Scientist: The target is a bacterial histidinol-phosphatase: MFEEELAFAGDLAGAAGEIALSLFGTDLRVKLKPDHSPVTEADTSIEAMVRERVRERYPSDAVLGEEGGLEGGGSRRWIVDPIDATKNFADGVQIWGTLIALAVDDEPVLGVVNAPALGERYEAVRGGGARLNGQPIRVSRADRLNRAFVLHGSVELVLEGPYAAPLQEVFRDARRNRGFGDFWGHMLVARGSADAMFERELATWDFAAVQVIVEEAGGRVTTFEGGPLEHGGSVLSTNRVLHDEILARLKGSAW

The starting nanobody, numbered sequentially along its chain, is: QLQLVESGGGLVQAGGSLRLSCTASGRTYGMGWFRQGPGKEREFVASINWSGSSTYYADSVKGRFTISRDNAKNTLYLQMNSLKSEDTAVYYCAKAFGGLPKEYYTAEEGYNVWGKGTRVTVSS

Computed backbone of the complex, before any changes:
Amino acid sequence: MFEEELAFAGDLAGAAGEIALSLFGTDLRVKLKPDHSPVTEADTSIEAMVRERVRERYPSDAVLGEEGGLEGGGSRRWIVDPIDATKNFADGVQIWGTLIALAVDDEPVLGVVNAPALGERYEAVRGGGARLNGQPIRVSRADRLNRAFVLHGSVELVLEGPYAAPLQEVFRDARRNRGFGDFWGHMLVARGSADAMFERELATWDFAAVQVIVEEAGGRVTTFEGGPLEHGGSVLSTNRVLHDEILARLKGSAW
Amino acid sequence: QLQLVESGGGLVQAGGSLRLSCTASGRTYGMGWFRQGPGKEREFVASINWSGSSTYYADSVKGRFTISRDNAKNTLYLQMNSLKSEDTAVYYCAKAFGGLPKEYYTAEEGYNVWGKGTRVTVSS
Repeated sequence: MFEEELAFAGDLAGAAGEIALSLFGTDLRVKLKPDHSPVTEADTSIEAMVRERVRERYPSDAVLGEEGGLEGGGSRRWIVDPIDATKNFADGVQIWGTLIALAVDDEPVLGVVNAPALGERYEAVRGGGARLNGQPIRVSRADRLNRAFVLHGSVELVLEGPYAAPLQEVFRDARRNRGFGDFWGHMLVARGSADAMFERELATWDFAAVQVIVEEAGGRVTTFEGGPLEHGGSVLSTNRVLHDEILARLKGSAW
Repeated sequence: QLQLVESGGGLVQAGGSLRLSCTASGRTYGMGWFRQGPGKEREFVASINWSGSSTYYADSVKGRFTISRDNAKNTLYLQMNSLKSEDTAVYYCAKAFGGLPKEYYTAEEGYNVWGKGTRVTVSS
């Protein structure tokens, strides 16, 4: 039961959305981090606000964020991505959002995804199901790949790496495919609009909230190897029914 | 409560080999080995992610030690070759916090469950 924490996360995501919207579409200063990923003043302002409010309300809880790293210890850890898809945000593309999760003993127990430029707010707590804008959502029922709508974050997924060949076959055999990437592809799976989403090299703050929401919508989330998610690893989100068929196809080339 | 149980320690002559094992009672993520020599602070030895695709080693053991895991058996291994007297220590198995960035894999702060240790003594 994390109802108070979910409400708190919703308040954080709402406040973050106001900060980000005030800067979206303006002449932003974008800085490149050593790994060449972007950061803006919106990212740093949002993460600072989140850390301050967690410190005030839950002083014993840790925070892990993209910009400030890990602060604190203990069994409870807030996980924040102040702006997922910062490149989209900086380019004026509406597909960006604030991702907030709480993990207890390394297991995410709640997540909020707030995409204010899309007017979409997703949330879930373990055992509570998933919601979009307050309405229950569930994954789709497609039970065969040739009836499935599958998503990816970038074409490099099918051009490079150990899974390129089996992913090309999956995308070729699927009913439909699109590059509706970042957090949104996973949210499209959670709401039943798409059937599987493939990403690689996701940070924990990219997937923690997404995992709770997809799983509470009745989906399944693993790495491409079928294992638990890891920082910097792959993420496969599905409607659950397709998951084992997809893993079997990936296993034929990568394992 | 997740538990980690190390085994395989013992007495070995310099230049010899030893294989340590660590069995976990439940779900794990990244795993690591640390050691504490006589009169020293506990130090990082090696770590491995869940899939086994990424491994890290302290400079003092690179090329001599190999970390591996068997997820079907929930077991972590450390193969120690070309042992030196300075490798004498109690070796601890540790489970990483789930989801931490890679810079935490080589520091004690990245680990939240620890075994009780197994003693390795290298005689010259």

Colleague: All structures and outcomes here are computed predictions, with none confirmed by experiment.

Scientist: What does G99L+N112D, in the binder's CDR3 loop, do?

Colleague: It performs about the same in silico, so the starting design remains the parent. L99 keeps the backbone hydrogen bond to target T204 and adds packing against target D106, P108, T204 and F207. However, binder N112's hydrogen bond to D106 gives way to an acid beside an acid. A gain and a penalty may be cancelling.

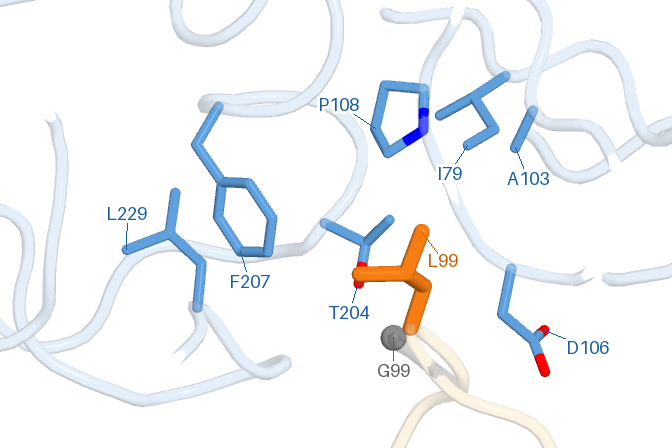
G99L near target D106, P108, T204 and F207, with the old side chain gray, the new one orange and target residues blue. In every panel, a dashed line is a polar contact in that particular model; some don't hold up in repeat predictions, and the text doesn't count them.

Scientist: What about W50R, in CDR2?

Colleague: Predicted affinity is essentially unchanged, and the parent stays. The tryptophan lies against target G227, P228 and E230, with a backbone hydrogen bond to E230. Arginine retains only the P228 contact, and binder N112 loses its bond to target D106. The contacts don't explain why these losses cost so little.

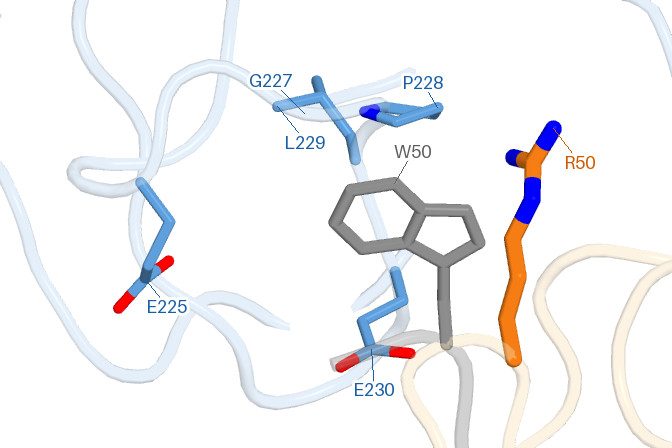
W50R beside target G227, P228 and E230.

Scientist: How does F97E+G98K, in CDR3, fare?

Colleague: It underperforms in silico and is dropped. In the parent, F97 rests against target R77 and D106, while G98 hydrogen-bonds to both through its backbone. The mutant cannot be placed reliably on the target. Glutamate might be repelled by D106, or lysine might crowd the glycine's position, but their effects can't be separated.

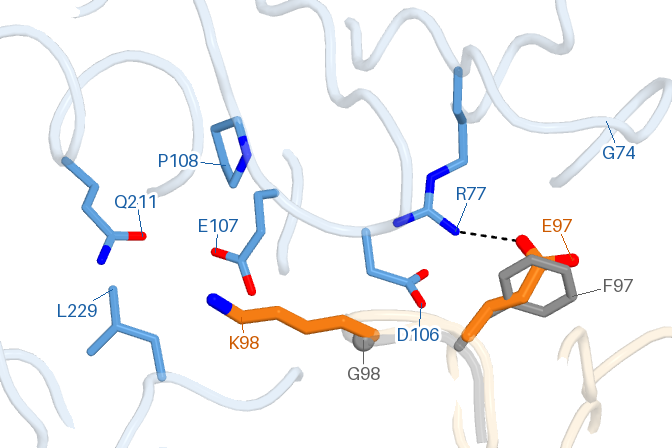
F97E+G98K with target R77, D106 and E107.

Scientist: And F97R alone?

Colleague: That is expected to enhance affinity, and the mutant becomes the parent. Phenylalanine's packing against target R77 and D106 disappears, and the arginine sits near R77, another positive charge. Those contacts don't account for the gain. One possibility is that a flexible, positive side chain suits the wider surface, which includes the target's acidic D105, D106 and E107.

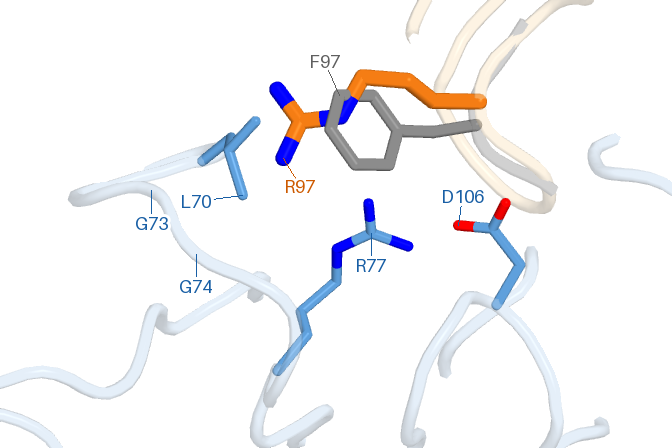
F97R among target G74, R77 and D106.

Scientist: Further along CDR3, what happens with L100G+A107E?

Colleague: It underperforms the new parent by a wide margin in silico. Binder L100 only grazes target L64, L70, R77, T204 and H231, and binder A107 has no consistent partner, yet the mutant has no dependable binding geometry. Glycine may loosen the loop, or the extra negative charge may be unwelcome near an acidic site. Neither mutation is kept.

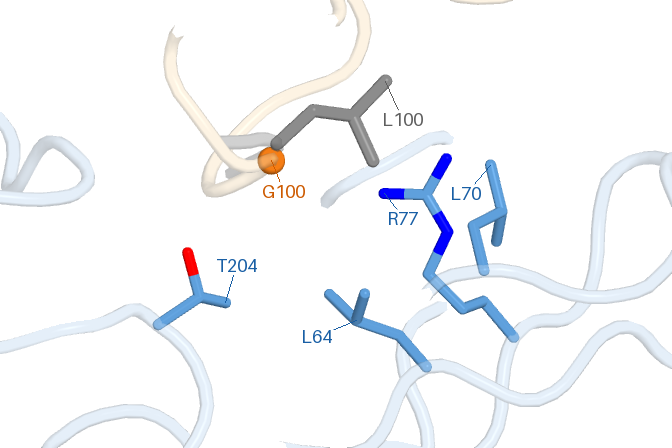
L100G with target L64, L70, R77 and T204.

Scientist: What if CDR1 and CDR2 change together, as in Y29R+W50I?

Colleague: Affinity is expected to drop sharply, so the parent stands. Binder Y29 hydrogen-bonds to target E107, and binder W50 covers target G227 and P228. Where the replacements would sit is uncertain. Since W50R is tolerated in the starting design, suspicion falls on losing the tyrosine, though branched isoleucine could also fit poorly.

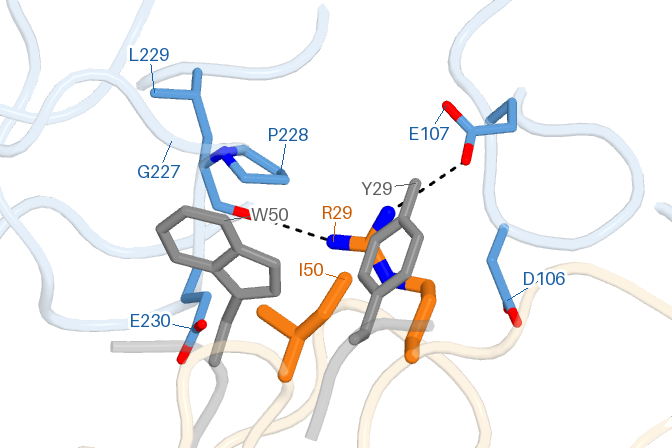
Y29R+W50I near target E107, G227 and P228.

Scientist: Back in CDR3, how does G98L+L100F compare?

Colleague: It falls far below the parent in silico and is set aside. The parent has G98's backbone bonds to target R77 and D106, plus L100's glancing contacts, while the mutant yields no trustworthy arrangement. Both mutations add bulk where the loop approaches the target, so crowding is plausible, though either could be responsible.

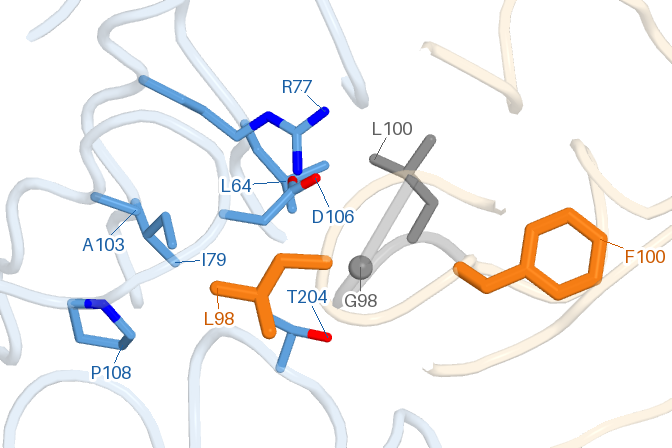
G98L+L100F with target L64, R77, D106 and T204.

Scientist: What is the effect of S51K, in CDR2?

Colleague: It is expected to reduce affinity, so serine stays. Its contact with target E225 becomes a salt bridge from the lysine, and binder L100 gains packing against target L64. Both look favorable and leave the decline unexplained. An exposed salt bridge may simply not repay the cost of displacing water and immobilizing a long side chain.

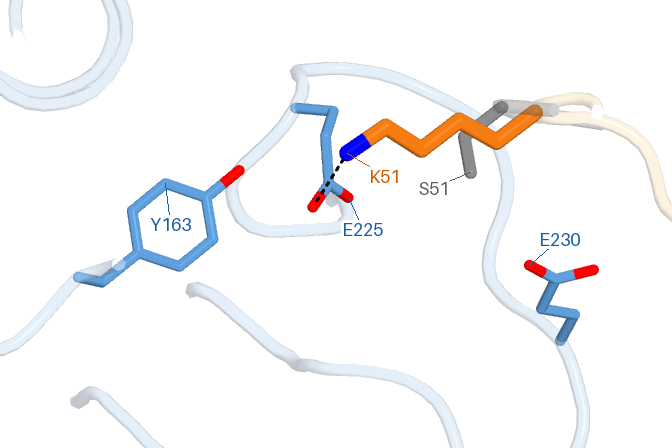
S51K beside target Y163, E225 and E230.

Scientist: And N49R, in the same loop?

Colleague: The mutant is level with the parent in silico and isn't adopted. Asparagine hydrogen-bonds to target E230, whereas arginine only leans against it, and binder P101 picks up contact with target L64. No salt bridge appears, so placing opposite charges close together doesn't guarantee that they pair.

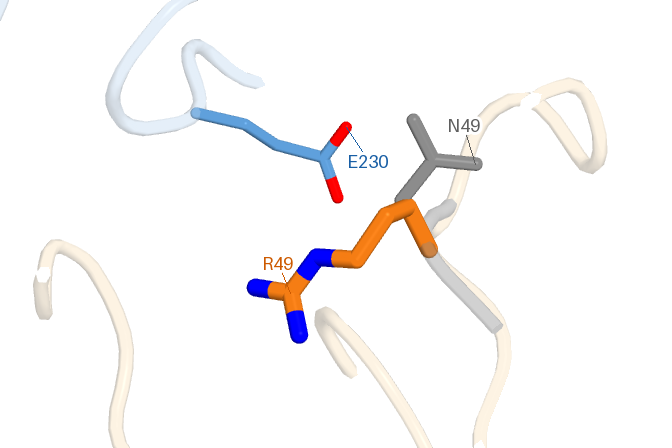
N49R next to target E230.

Scientist: What comes of Y29W+Y104N, spanning CDR1 and CDR3?

Colleague: A large reduction in affinity is predicted, and both tyrosines stay. Binder Y29 bonds to target E107, while binder Y104 lies against target L70 and hydrogen-bonds to its backbone. The mutant's placement is unresolved. Tryptophan lacks the hydroxyl, and asparagine lacks the ring and its reach, so either mutation could remove an anchor.

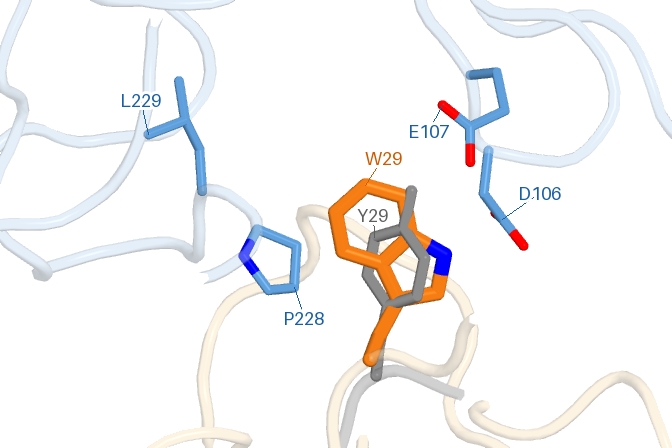
Y29W with target D106, E107 and P228.

Scientist: How about G98N+Y104A, both in CDR3?

Colleague: This one underperforms in silico, leaving the parent in place. N98 keeps the backbone bond to target R77, but merely touches target D106 where glycine bonds to it. A104 loses both the packing and the hydrogen bond to target L70. Either loss could contribute.

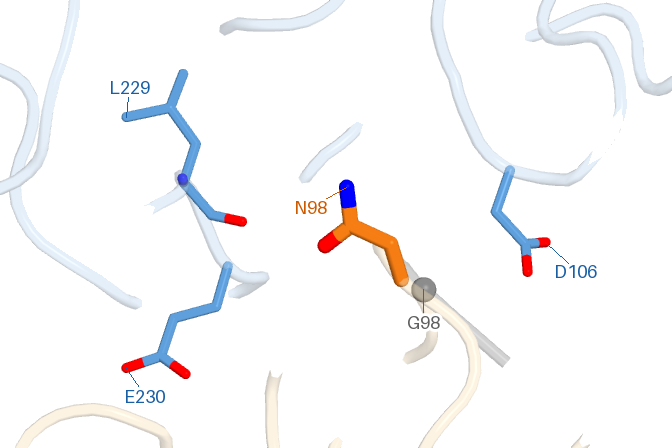
G98N near target D106, L229 and E230.

Scientist: What does G99S+N112P do to that loop?

Colleague: It is expected to reduce affinity greatly and is discarded. The parent's G99 backbone bonds to target T204, and its N112 to target D106, but no convincing complex emerges for the mutant. Since G99L+N112D is tolerated, neither original residue seems indispensable. Proline's restricted backbone may distort the loop's base, although serine isn't cleared.

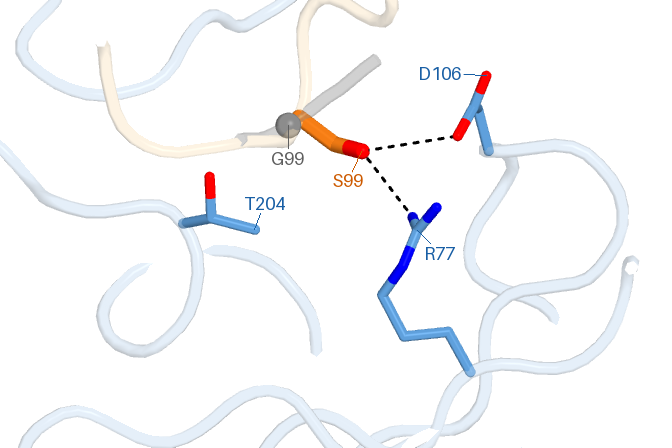
G99S with target R77, D106 and T204.

Scientist: And K95S+K102P, at the base and middle of CDR3?

Colleague: The pair outperforms the parent in silico and is carried forward with F97R. S95 gives up lysine's salt bridge to target D106, while P102 settles against target H231, where K102 has no lasting contact. Proline may also stiffen the loop in a useful shape. The gain belongs to the pair, so it doesn't show that losing the salt bridge helps.

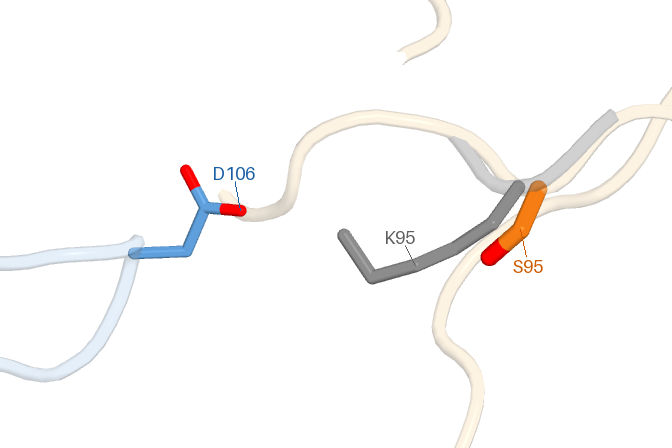
K95S beside target D106.

Scientist: What about G110Q, late in CDR3?

Colleague: It underperforms heavily in silico, and the parent is unchanged. Binder G110 has no regular contact with the target, and the mutant can't be positioned with confidence, so contacts offer no explanation. Perhaps the loop, as it folds in this parent, accommodates a side chain there poorly.

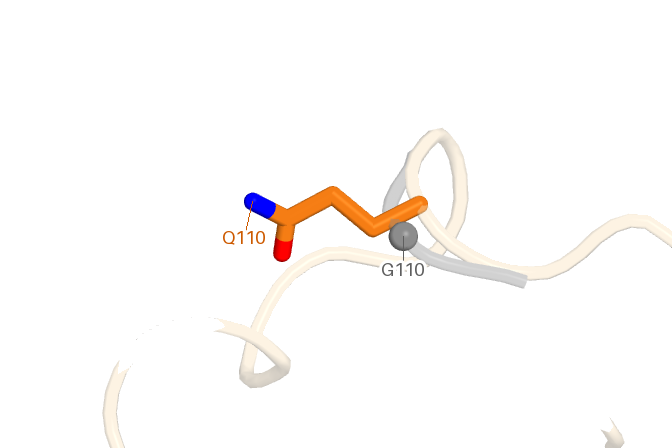
G110Q laid onto the parent's pose, with no target residue close enough to be drawn.

Scientist: How does Y104S do as a single mutation?

Colleague: Predicted affinity falls, so tyrosine is retained. Serine loses the ring's packing against target L70, and binder R27 also loses its salt bridge to target E107. This isolates position 104 and agrees with the mutants carrying alanine or asparagine there: a small side chain probably can't reach across to the leucine.

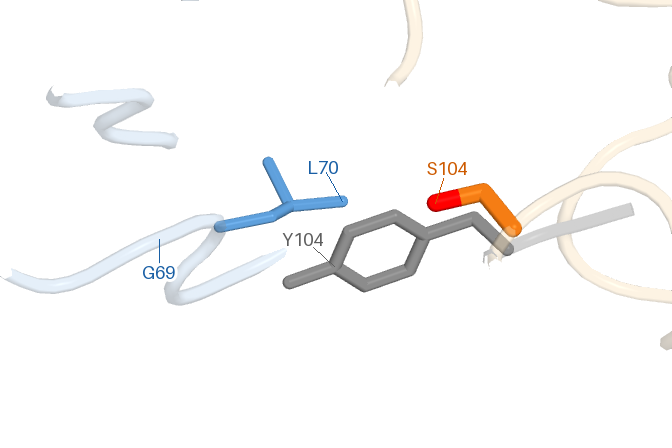
Y104S near target G69 and L70.

Scientist: What happens with A96L+G110Q, on opposite sides of CDR3?

Colleague: It outperforms the parent by a large margin in silico, and both mutations are kept. Neither alanine nor leucine at binder position 96 steadily contacts the target, and Q110 just brushes target L70. Binder R27 gains packing against target P228, while binder W50 loses it against target G227. These small shifts hardly explain the result. Because G110Q alone does so poorly in the same parent, A96L makes the difference when glutamine is present, perhaps by supporting the loop from within. Its effect alone is unknown.

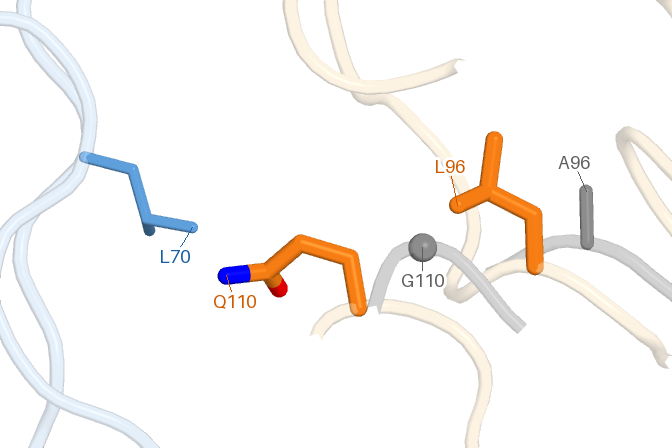
A96L+G110Q with target L70.

Scientist: Which design ranks highest overall?

Colleague: The one carrying K95S+A96L+F97R+K102P+G110Q. It far outperforms the starting design in silico, and its interface is predicted with confidence. Its sequence is: QLQLVESGGGLVQAGGSLRLSCTASGRTYGMGWFRQGPGKEREFVASINWSGSSTYYADSVKGRFTISRDNAKNTLYLQMNSLKSEDTAVYYCASLRGGLPPEYYTAEEQYNVWGKGTRVTVSS

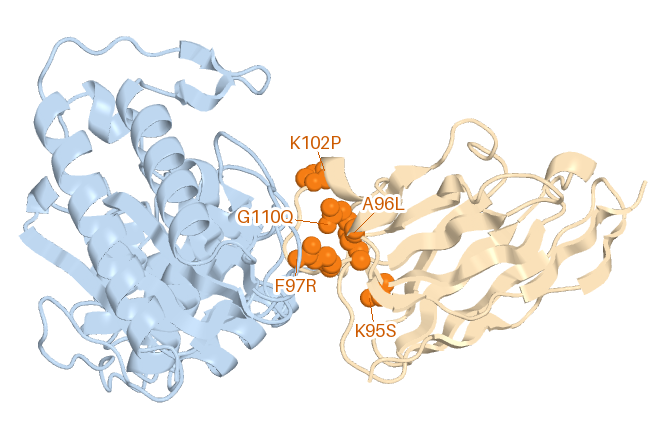
The whole final complex, with the target pale blue, the binder pale orange and side chains that differ from the start as orange spheres.

Scientist: So what does this target want from a binder?

Colleague: The predictions favor a CDR3 whose backbone lies close to the target, with G98 bonding to target R77 and D106, and G99 to target T204. Glycine is the safest choice at 98, while 99 appears to have room for leucine. Binder P101 rests against target W205 and H231, and position 104 favors tyrosine for packing and hydrogen bonding at target L70. Arginine is preferred over phenylalanine at 97, and in the final complex it bonds to the backbone of target G74 despite the nearby positive charge of target R77.

The other loops engage acidic residues and a proline. Binder R27 forms a salt bridge and Y29 a hydrogen bond with target E107. Binder N49, W50 and S51 hydrogen-bond to target E230, while R27 and W50 lie against target P228. Small polar residues suffice at 49 and 51, where the long, positive replacements bring no predicted benefit.

The predictions disfavor shrinking binder Y104, placing lysine at 51 and introducing Q110 without L96. With less certainty, because the mutations come in pairs, they also disfavor replacing Y29, G98 or L100, or putting proline at 112. They favor S95 with P102 and L96 with Q110, which suggests that residues shaping the loop deserve as much attention as those touching the target.